User: The target is a polyketide cyclase/dehydrase: MWTHEESIEIDATPAQVWAVFADVPGWQRWNAGIERIQLHGPFATGTTFTMQPPGTDAFVSTLIAVDEQQAFTDETLIDETRVVVDHRIEALSPRRVRVTYATQITGPEAASIGPQVTGDFGDVLRALKRIAEEAG
The starting minibinder is: FLSLRSFLEARISSYRRRMVREIRELERRPGGGSPEEIARVALKYERKILEAQSFLARVEERERERERERE

Computed backbone of the complex, before any changes:
């Protein structure tokens, strides 16, 4: 099993960050490289979402846990490798949170895939911070 | 969740591993697999890798454009 954690502090409420997370069609506005993301149901456990890159088949992720204003977890399968990312919101004060992306990867390629799939999380978290603080 | 860039990078790695695995399976057969069979497997995965690499290049260019717009 391969694991990785990365965090950022954001001057926003848990509800403000949650609104950004729950707006899955809007993720492409702060996640570079995302196109045609579709949520196939409510933002709730069991719902899948897909991303359709131009000229290739979409890949599918599943929401495996959704705890409103606290965390959501998604699972993506890449061949025999299972990638699970937990997105936690931890209140530090009334208008300040710590957001953590905690990743667990299992399967024969976990150690080689781990750096590839988590390497942009710093930039992703900085973009989340910007949009959440601007929306407030 | 995974970005398109991260997914594409992982997919390219997976294609390379599957290519090596399938070629090794052919080589374990009596006679060591024909050159034509090995070439067919290699070409199949090379096409998939090139397509994914081409798309990854476009995704990376879009990321650079967004970074310049914020500067």
């Amino acid at each position: 099993m391969w694991t990785h954690e990365e965090s950022i502090e954001i001057d926003a409420t848990p509800a403000q960050v949650w609104a950004v997370f729950a707006d899955v069609p809007g993720w492409q506005r702060w996640n570079a490289g995302i196109e045609r993301i579709q949520l196939h149901g409510p933002f709730a456990t069991g719902t899948t979402f897909t991303m359709q890159p131009p000229g290739t088949d979409a890949f599918v992720s599943t929401l495996i846990a959704v705890d409103e204003q606290q965390a959501f977890t998604d699972e993506t399968l890449i061949d025999e490798t299972r990638v699970v990312v937990d997105h936690r919101i931890e209140a530090l004060s009334p208008r300040r949170v710590r957001v953590t992306y905690a990743t667990q990867i299992t399967g024969p390629e976990a150690a080689s895939i781990g750096p590839q799939v988590t390497g942009d999380f710093g930039d992703v978290l900085r973009a989340l911070k910007r949009i959440a603080e601007e929306a407030g | 969740f995974l970005s398109l860039r991260s997914f594409l990078e992982a997919r390219i790695s997976s294609y390379r591993r599957r290519m090596v695995r399938e070629i090794r399976e052919l080589e374990r057969r009596p006679g060591g697999g024909s050159p034509e069979e090995i070439a067919r497997v290699a070409l199949k995965y090379e096409r998939k890798i090139l397509e994914a690499q081409s798309f990854l290049a476009r995704v990376e260019e879009r990321e650079r454009e967004r970074e310049r717009e914020r500067e």
How does it sit?

Expert: The binder's opening loop places Phe1 among target residues including Trp27, Trp30 and Phe49. Helix 1 runs past target Phe59, Ile78 and Ile113, while helix 2 lies along target Ala32, Glu35 and Pro54. All structures and binding outcomes here are computed, not measured. This design is our first reference.

User: In the binder, Leu4 touches target Glu35, Met51 and Phe59, and Phe7 touches target Phe59 and Ile78. True or false: L4W+F7V weakens predicted binding.

Expert: False; it stays about the same, so the reference stands. Trp4 adds target Gly33 and Pro53 but leaves Glu35, while Val7 loses target Ile78. Gains and losses may cancel.

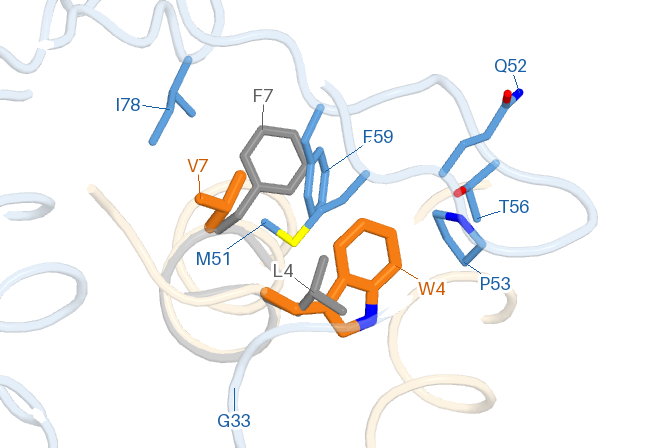
L4W+F7V near target Met51, Pro53 and Phe59, with old side chains gray, new ones orange and target residues blue. These views use one predicted model apiece and draw its polar contacts as dashes; the text follows the consensus of the predictions, so the two can differ.

User: Arg62 forms a salt bridge with target Glu35, and Arg66 rests on target Ala32. Is binding preserved, improved or reduced following R62Q+R66L?

Expert: Preserved, in the prediction. Gln62 only grazes the target, and Leu66 still meets target Ala32, suggesting that this salt bridge is dispensable.

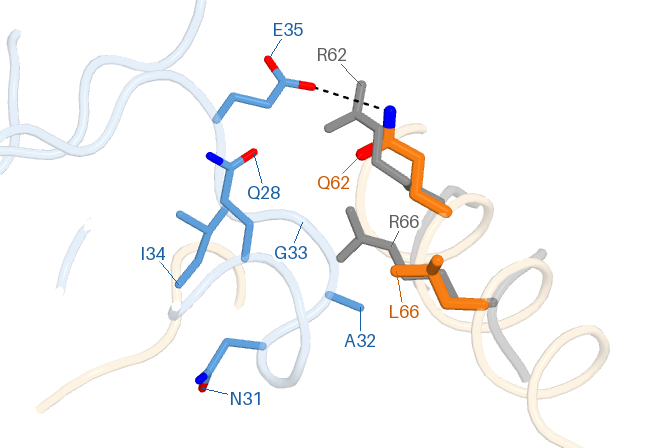
R62Q+R66L near target Ala32, Gly33 and Glu35.

User: Ser13 hydrogen-bonds to target Gln116, and Glu63 contacts target Ala32. Explain what S13H+E63V does.

Expert: It leaves predicted binding essentially unchanged. His13 keeps the bond and adds target Ile113, while Val63 retains its contact. Both replacements seem able to do the old jobs.

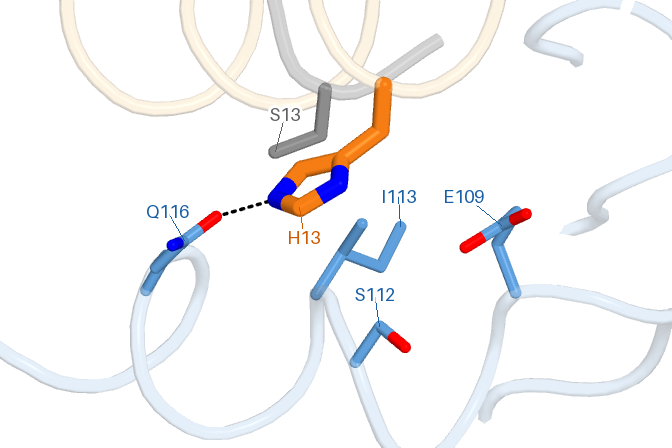
S13H near target Ile113 and Gln116.

User: Leu4 lies against target Met51 and Phe59, and Ser14 hydrogen-bonds to target Asp79. Tell me whether L4K+S14F affects binding.

Expert: It seems to: predicted binding weakens greatly, and the candidate has no reliable placement. A charge on a greasy patch or a bulky ring replacing a hydrogen-bond donor could each be responsible.

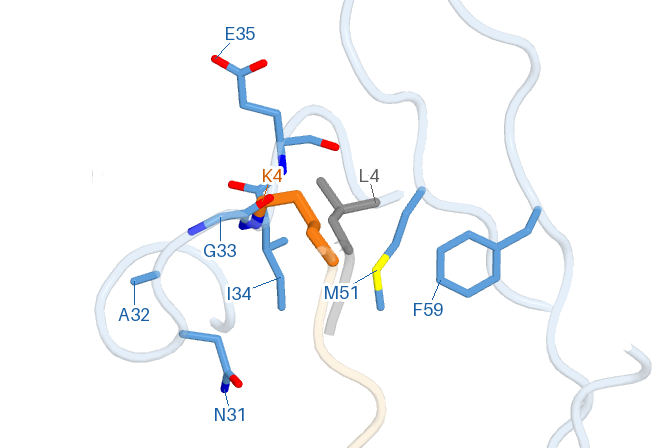
L4K laid onto the earlier pose, near target Met51 and Phe59.

User: Arg18 skims target Asp79, and Arg62 pairs with target Glu35. Does R18N+R62K improve affinity?

Expert: No, predicted affinity is steady. Asn18 remains marginal and Lys62 preserves the salt bridge, which probably explains why.

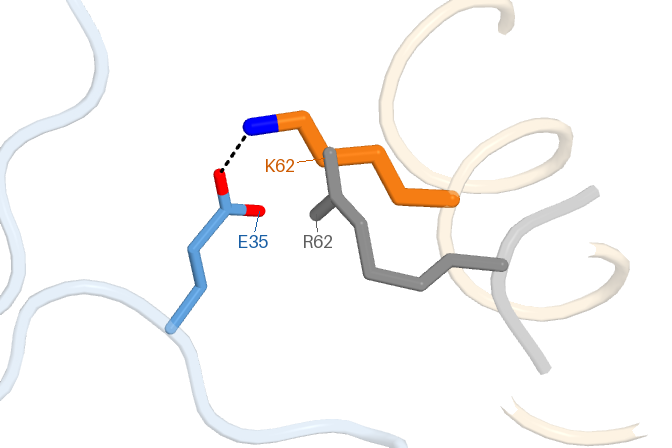
R62K beside target Glu35.

User: Arg17 and Arg62 form salt bridges with target Glu109 and Glu35, respectively. What is the expected outcome of R17K+R62H?

Expert: Probably unchanged binding. Lys17 still touches target Glu109, and His62 hydrogen-bonds to target Glu35. Neither salt bridge appears essential.

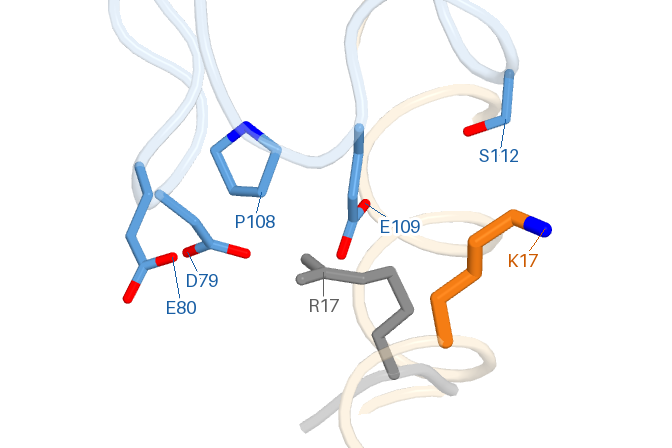
R17K near target Pro108 and Glu109.

User: Arg11 brushes target Thr56, Asp57 and Ile78, and Glu51 contacts target Thr56. True or false: with R11I+E51K, the binder binds less well.

Expert: False; it is predicted to bind about as well. Ile11 settles against target Ile78 while Lys51 nearly loses contact, perhaps an even trade.

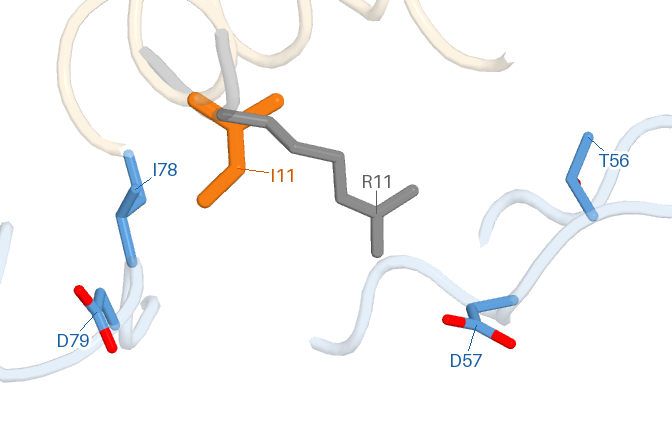
R11I near target Thr56 and Ile78.

User: S14K+E51K replaces the serine bonded to target Asp79 and the glutamate on target Thr56. Is binding preserved, improved or reduced?

Expert: Sharply reduced in the prediction, with no convincing bound arrangement. E51K is tolerated in the previous candidate, so suspicion falls on Lys14, which may be too long for this spot despite the nearby acids.

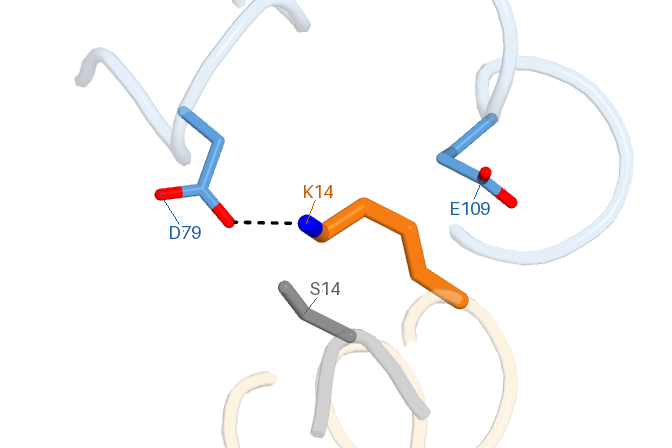
S14K near target Asp79 and Glu109.

User: Phe1 sits among the target's aromatic rings, while Ser3, Glu51 and Arg62 meet target Asp120, Thr56 and Glu35, respectively. Explain what F1L+S3G+E51I+R62H does.

Expert: It severely impairs predicted binding and leaves the pose uncertain. Other candidates tolerate R62H and a change at position 51, so the loop edits are likelier causes: leucine fills less space, and glycine adds flexibility while removing a hydrogen-bonding hydroxyl.

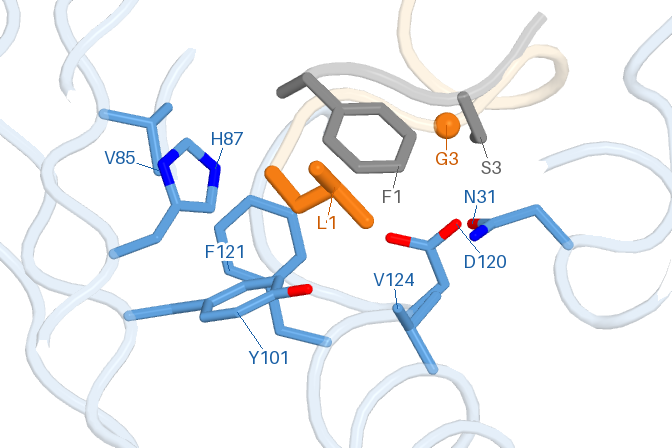
F1L+S3G laid onto the earlier pose, near target His87 and Asp120.

User: Ser3 hydrogen-bonds to target Asp120, and Glu9 hardly reaches target Gln116. Tell me whether S3T+E9R affects binding.

Expert: It seems to: predicted binding improves greatly, and this candidate replaces the starting design as the reference. Thr3 keeps the bond and adds target Gly33, while Arg9 lies against target Gln116. Threonine may steady the loop, and arginine may suit the nearby acid better than glutamate, but their contributions cannot be separated.

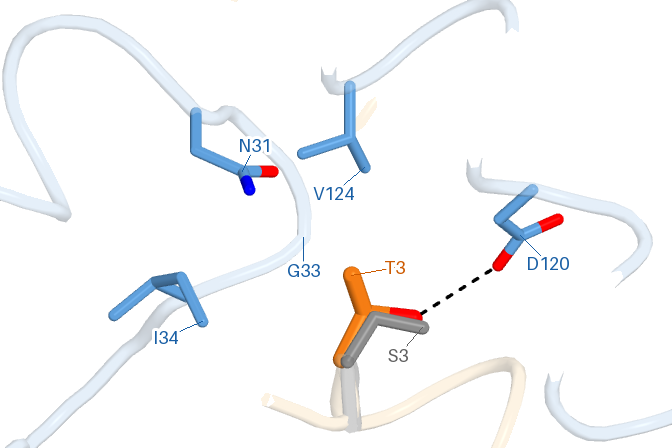
S3T near target Gly33 and Asp120.

User: Leu2 now nestles against target Phe59, Thr76 and Val117, and Arg62 pairs with target Glu35. Does L2R+R62N improve affinity?

Expert: No, predicted affinity drops. The binder adopts a different pose, with Arg2 bonded backbone to backbone with target Asp79 and Asn62 lacking a stable partner. The largely nonpolar site of Leu2 probably disfavors a charge.

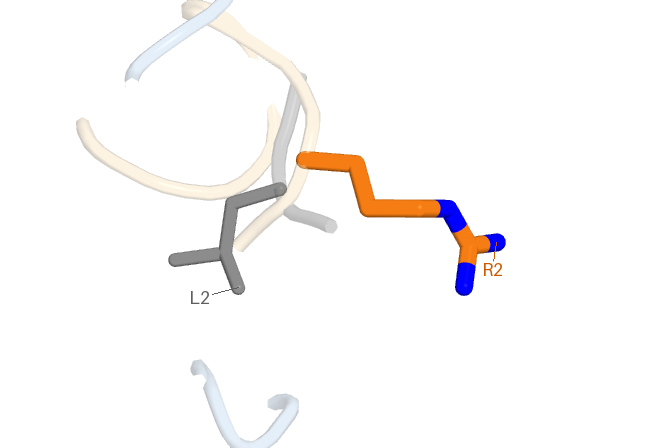
L2R with the old binder laid onto the new pose, and no target residue close enough to draw.

User: Phe1 contacts target Trp27, Trp30, Ile34, Phe49 and His87, and Thr3 bonds to target Asp120. What is the expected outcome of F1Y+T3V?

Expert: Probably much weaker binding; no dependable pose emerges. Tyrosine may bring a hydroxyl where there is little room, while valine removes one that has a partner.

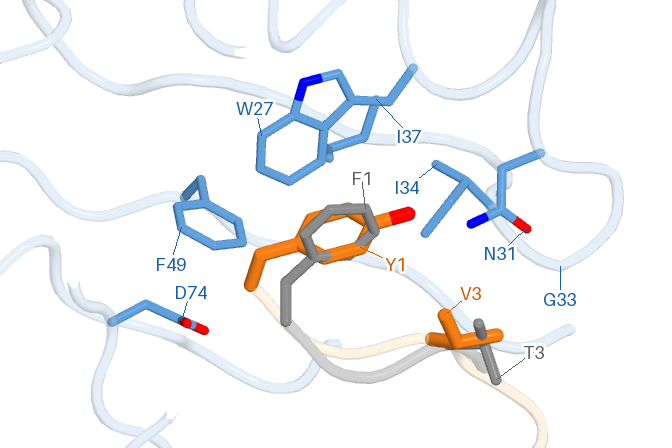
F1Y+T3V laid onto the earlier pose, near target Trp27, Gly33 and Phe49.

User: Leu2 touches target Phe59, Thr76 and Val117, and Ala10 faces target Ile113. True or false: L2I+A10R weakens binding.

Expert: True, it is predicted to bind far less well, with no trustworthy placement. Arginine may not fit alanine's close contact, or isoleucine's branching may distort the loop.

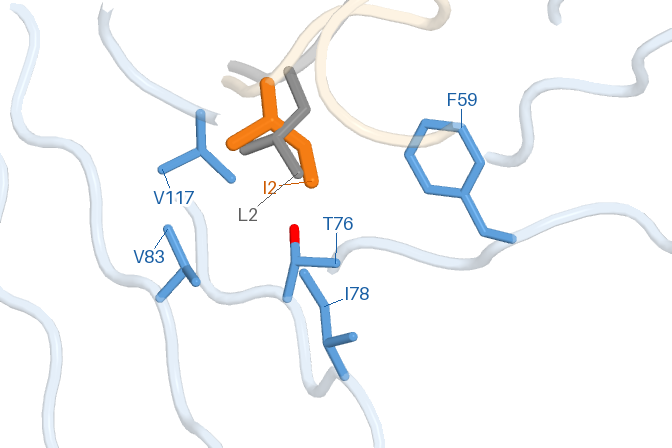
L2I near target Phe59, Thr76 and Val117.

User: Phe1 occupies the aromatic pocket, Phe7 touches target Phe59 and Ile78, Leu8 grazes target Pro53, and Arg17 pairs with target Glu109. Is binding preserved, improved or reduced following F1M+F7Y+L8F+R17Q?

Expert: Improved in the prediction, making this the reference. Met1 meets target Trp27 and Phe72 and keeps a backbone bond to target His87. Tyr7 retains both contacts, Phe8 rests on target Pro53, and Gln17 hydrogen-bonds to target Ser112 and the Pro108 backbone. A ring against proline and the added bonds may help, though no edit is isolated.

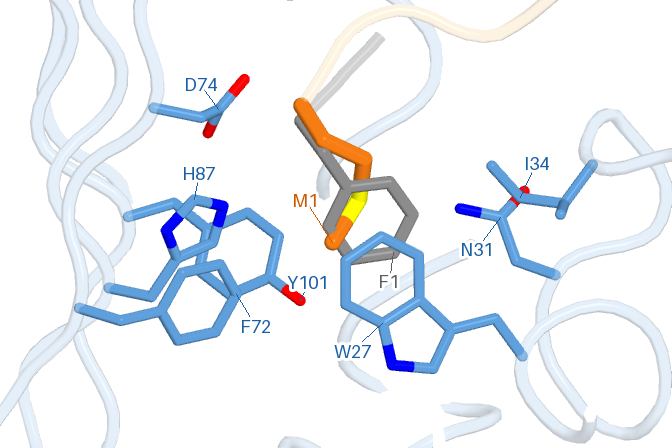
F1M near target Trp27, Phe72 and His87.

User: Ser13 and Gln17 hydrogen-bond to target Ser112, while Arg21 and Arg66 pair with target Glu109 and Glu35, respectively. Explain what S13L+Q17R+R21V+R66L does.

Expert: It impairs predicted binding. Leu13 and Arg17 touch the target without those hydrogen bonds, and Val21 and Leu66 give up the salt bridges. The combined loss of polar contacts is a plausible cause.

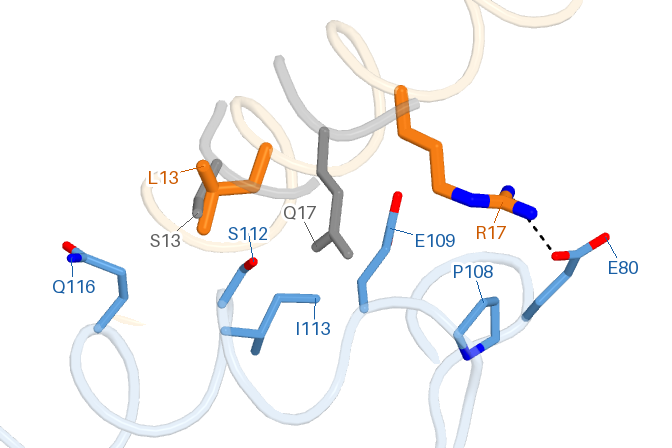
S13L+Q17R near target Pro108, Glu109 and Ser112.

User: Ser13 bonds to target Ser112, while Ser14 now bonds to target Glu109 and touches target Ile113. Tell me whether S13A+S14N affects binding.

Expert: It seems to: predicted binding improves, and both edits join the reference. Ala13 stays against target Ser112. Asn14 contacts target Ile78 and Ile113 and hydrogen-bonds to target Asp79. Its compact amide may fit where phenylalanine and lysine seem too large, although Ala13 could also contribute.

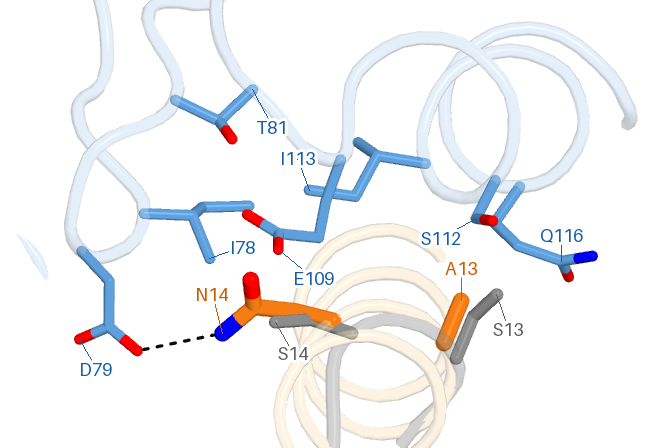
S13A+S14N near target Ile78, Asp79 and Ser112.

User: Leu4 contacts target Glu35, Met51, Pro53 and Phe59. Phe8 covers target Pro53, Ala13 meets target Ser112, and Phe55 spans target Gly55 and Thr56. Does L4F+F8M+A13M+F55T improve affinity?

Expert: No, predicted affinity drops. Phe4 keeps the hydrophobic patch and Met13 adds target Gln116, but Met8 has no lasting contact and Thr55 retains only target Thr56. Removing two rings from this target loop may outweigh the gains.

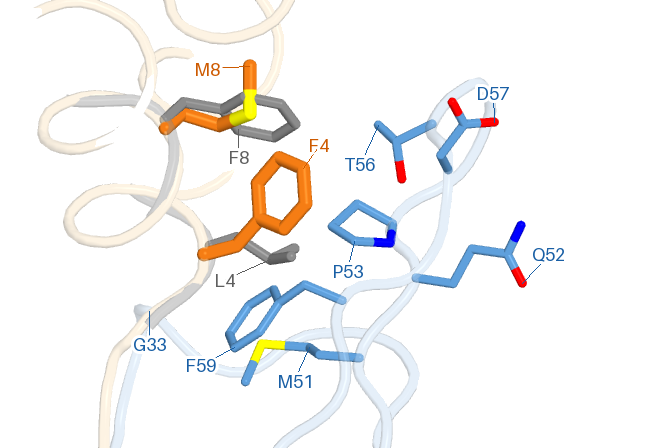
L4F+F8M near target Met51, Pro53 and Phe59.

User: Leu4 also bonds backbone to backbone with target Gly33. Ala13 touches target Ser112, Arg66 engages target Ala32 and Glu35, and Arg70 skims target Arg29. What is the expected outcome of L4I+A13Y+R66N+R70Y?

Expert: Probably greatly diminished binding. Ile4 loses the backbone bond, Tyr13 shifts to target Gln116, Asn66 loses a hydrogen bond and salt bridge, and Tyr70 stays peripheral. The losses at binder positions 4 and 66 may be responsible.

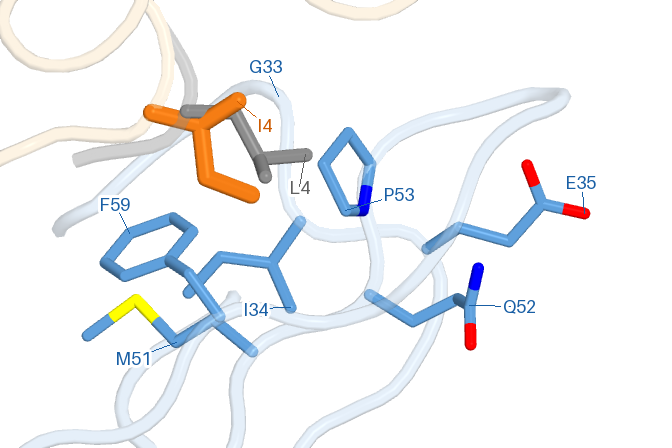
L4I near target Gly33, Ile34 and Met51.

User: Arg21 pairs with target Glu109, and Val59 only brushes target Pro54. True or false: with R21T+V59A, the binder no longer binds as well as the reference.

Expert: True; predicted binding is far weaker, and the pose is unresolved. Losing the salt bridge may matter, but these contacts do not readily explain so large a drop.

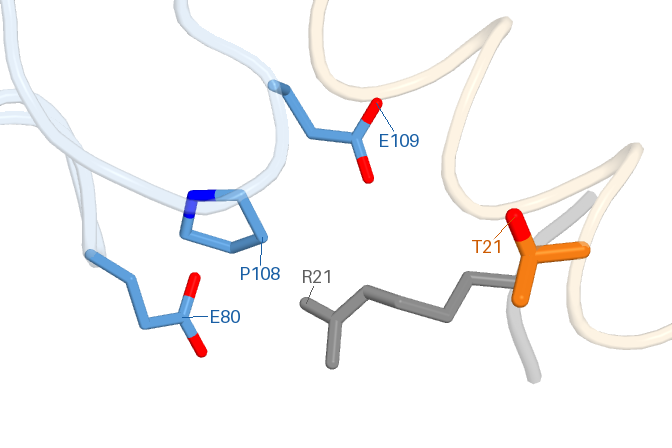
R21T near target Glu80, Pro108 and Glu109.

User: Which design is best overall?

Expert: The reference carrying F1M+S3T+F7Y+L8F+E9R+S13A+S14N+R17Q. Its interface is confidently modelled, and it is predicted to bind far better than the start.

Its sequence is: MLTLRSYFRARIANYRQRMVREIRELERRPGGGSPEEIARVALKYERKILEAQSFLARVEERERERERERE

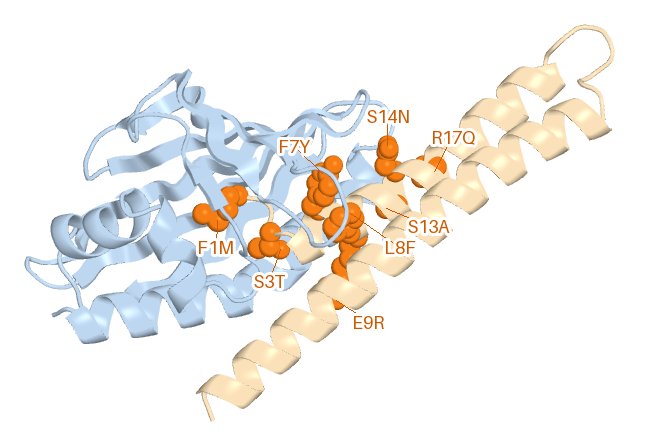
The final complex, with the target pale blue, the binder pale orange and side chains that differ from the start as orange spheres.

User: What does this target want from a binder?

Expert: The predictions favor an interface carried by the opening loop and helix 1, though grouped edits make each preference an inference. Its hydrophobic anchors are methionine or phenylalanine at position 1 beside target Trp27, and leucines at 2 and 4 around target Phe59. A small hydroxyl side chain suits position 3, and aromatic rings at 7 and 8 cover target Ile78 and Pro53.

Further along, they favor alanines at 10 and 13, asparagine at 14 for target Asp79, and glutamine at 17 near target Ser112. Binder arginines complement the target's acids: 5 and 9 meet Asp120, 18 meets Asp79 and Glu80, 21 meets Glu109, and 62 and 66 meet Glu35. Helix 2 is more forgiving, at least in the starting design.

The predictions disfavor candidates with positive charge or isoleucine at 2 or 4, no hydroxyl at 3, large side chains at 10 or 14, or the loss of arginine at 21 or 66 once it forms a salt bridge.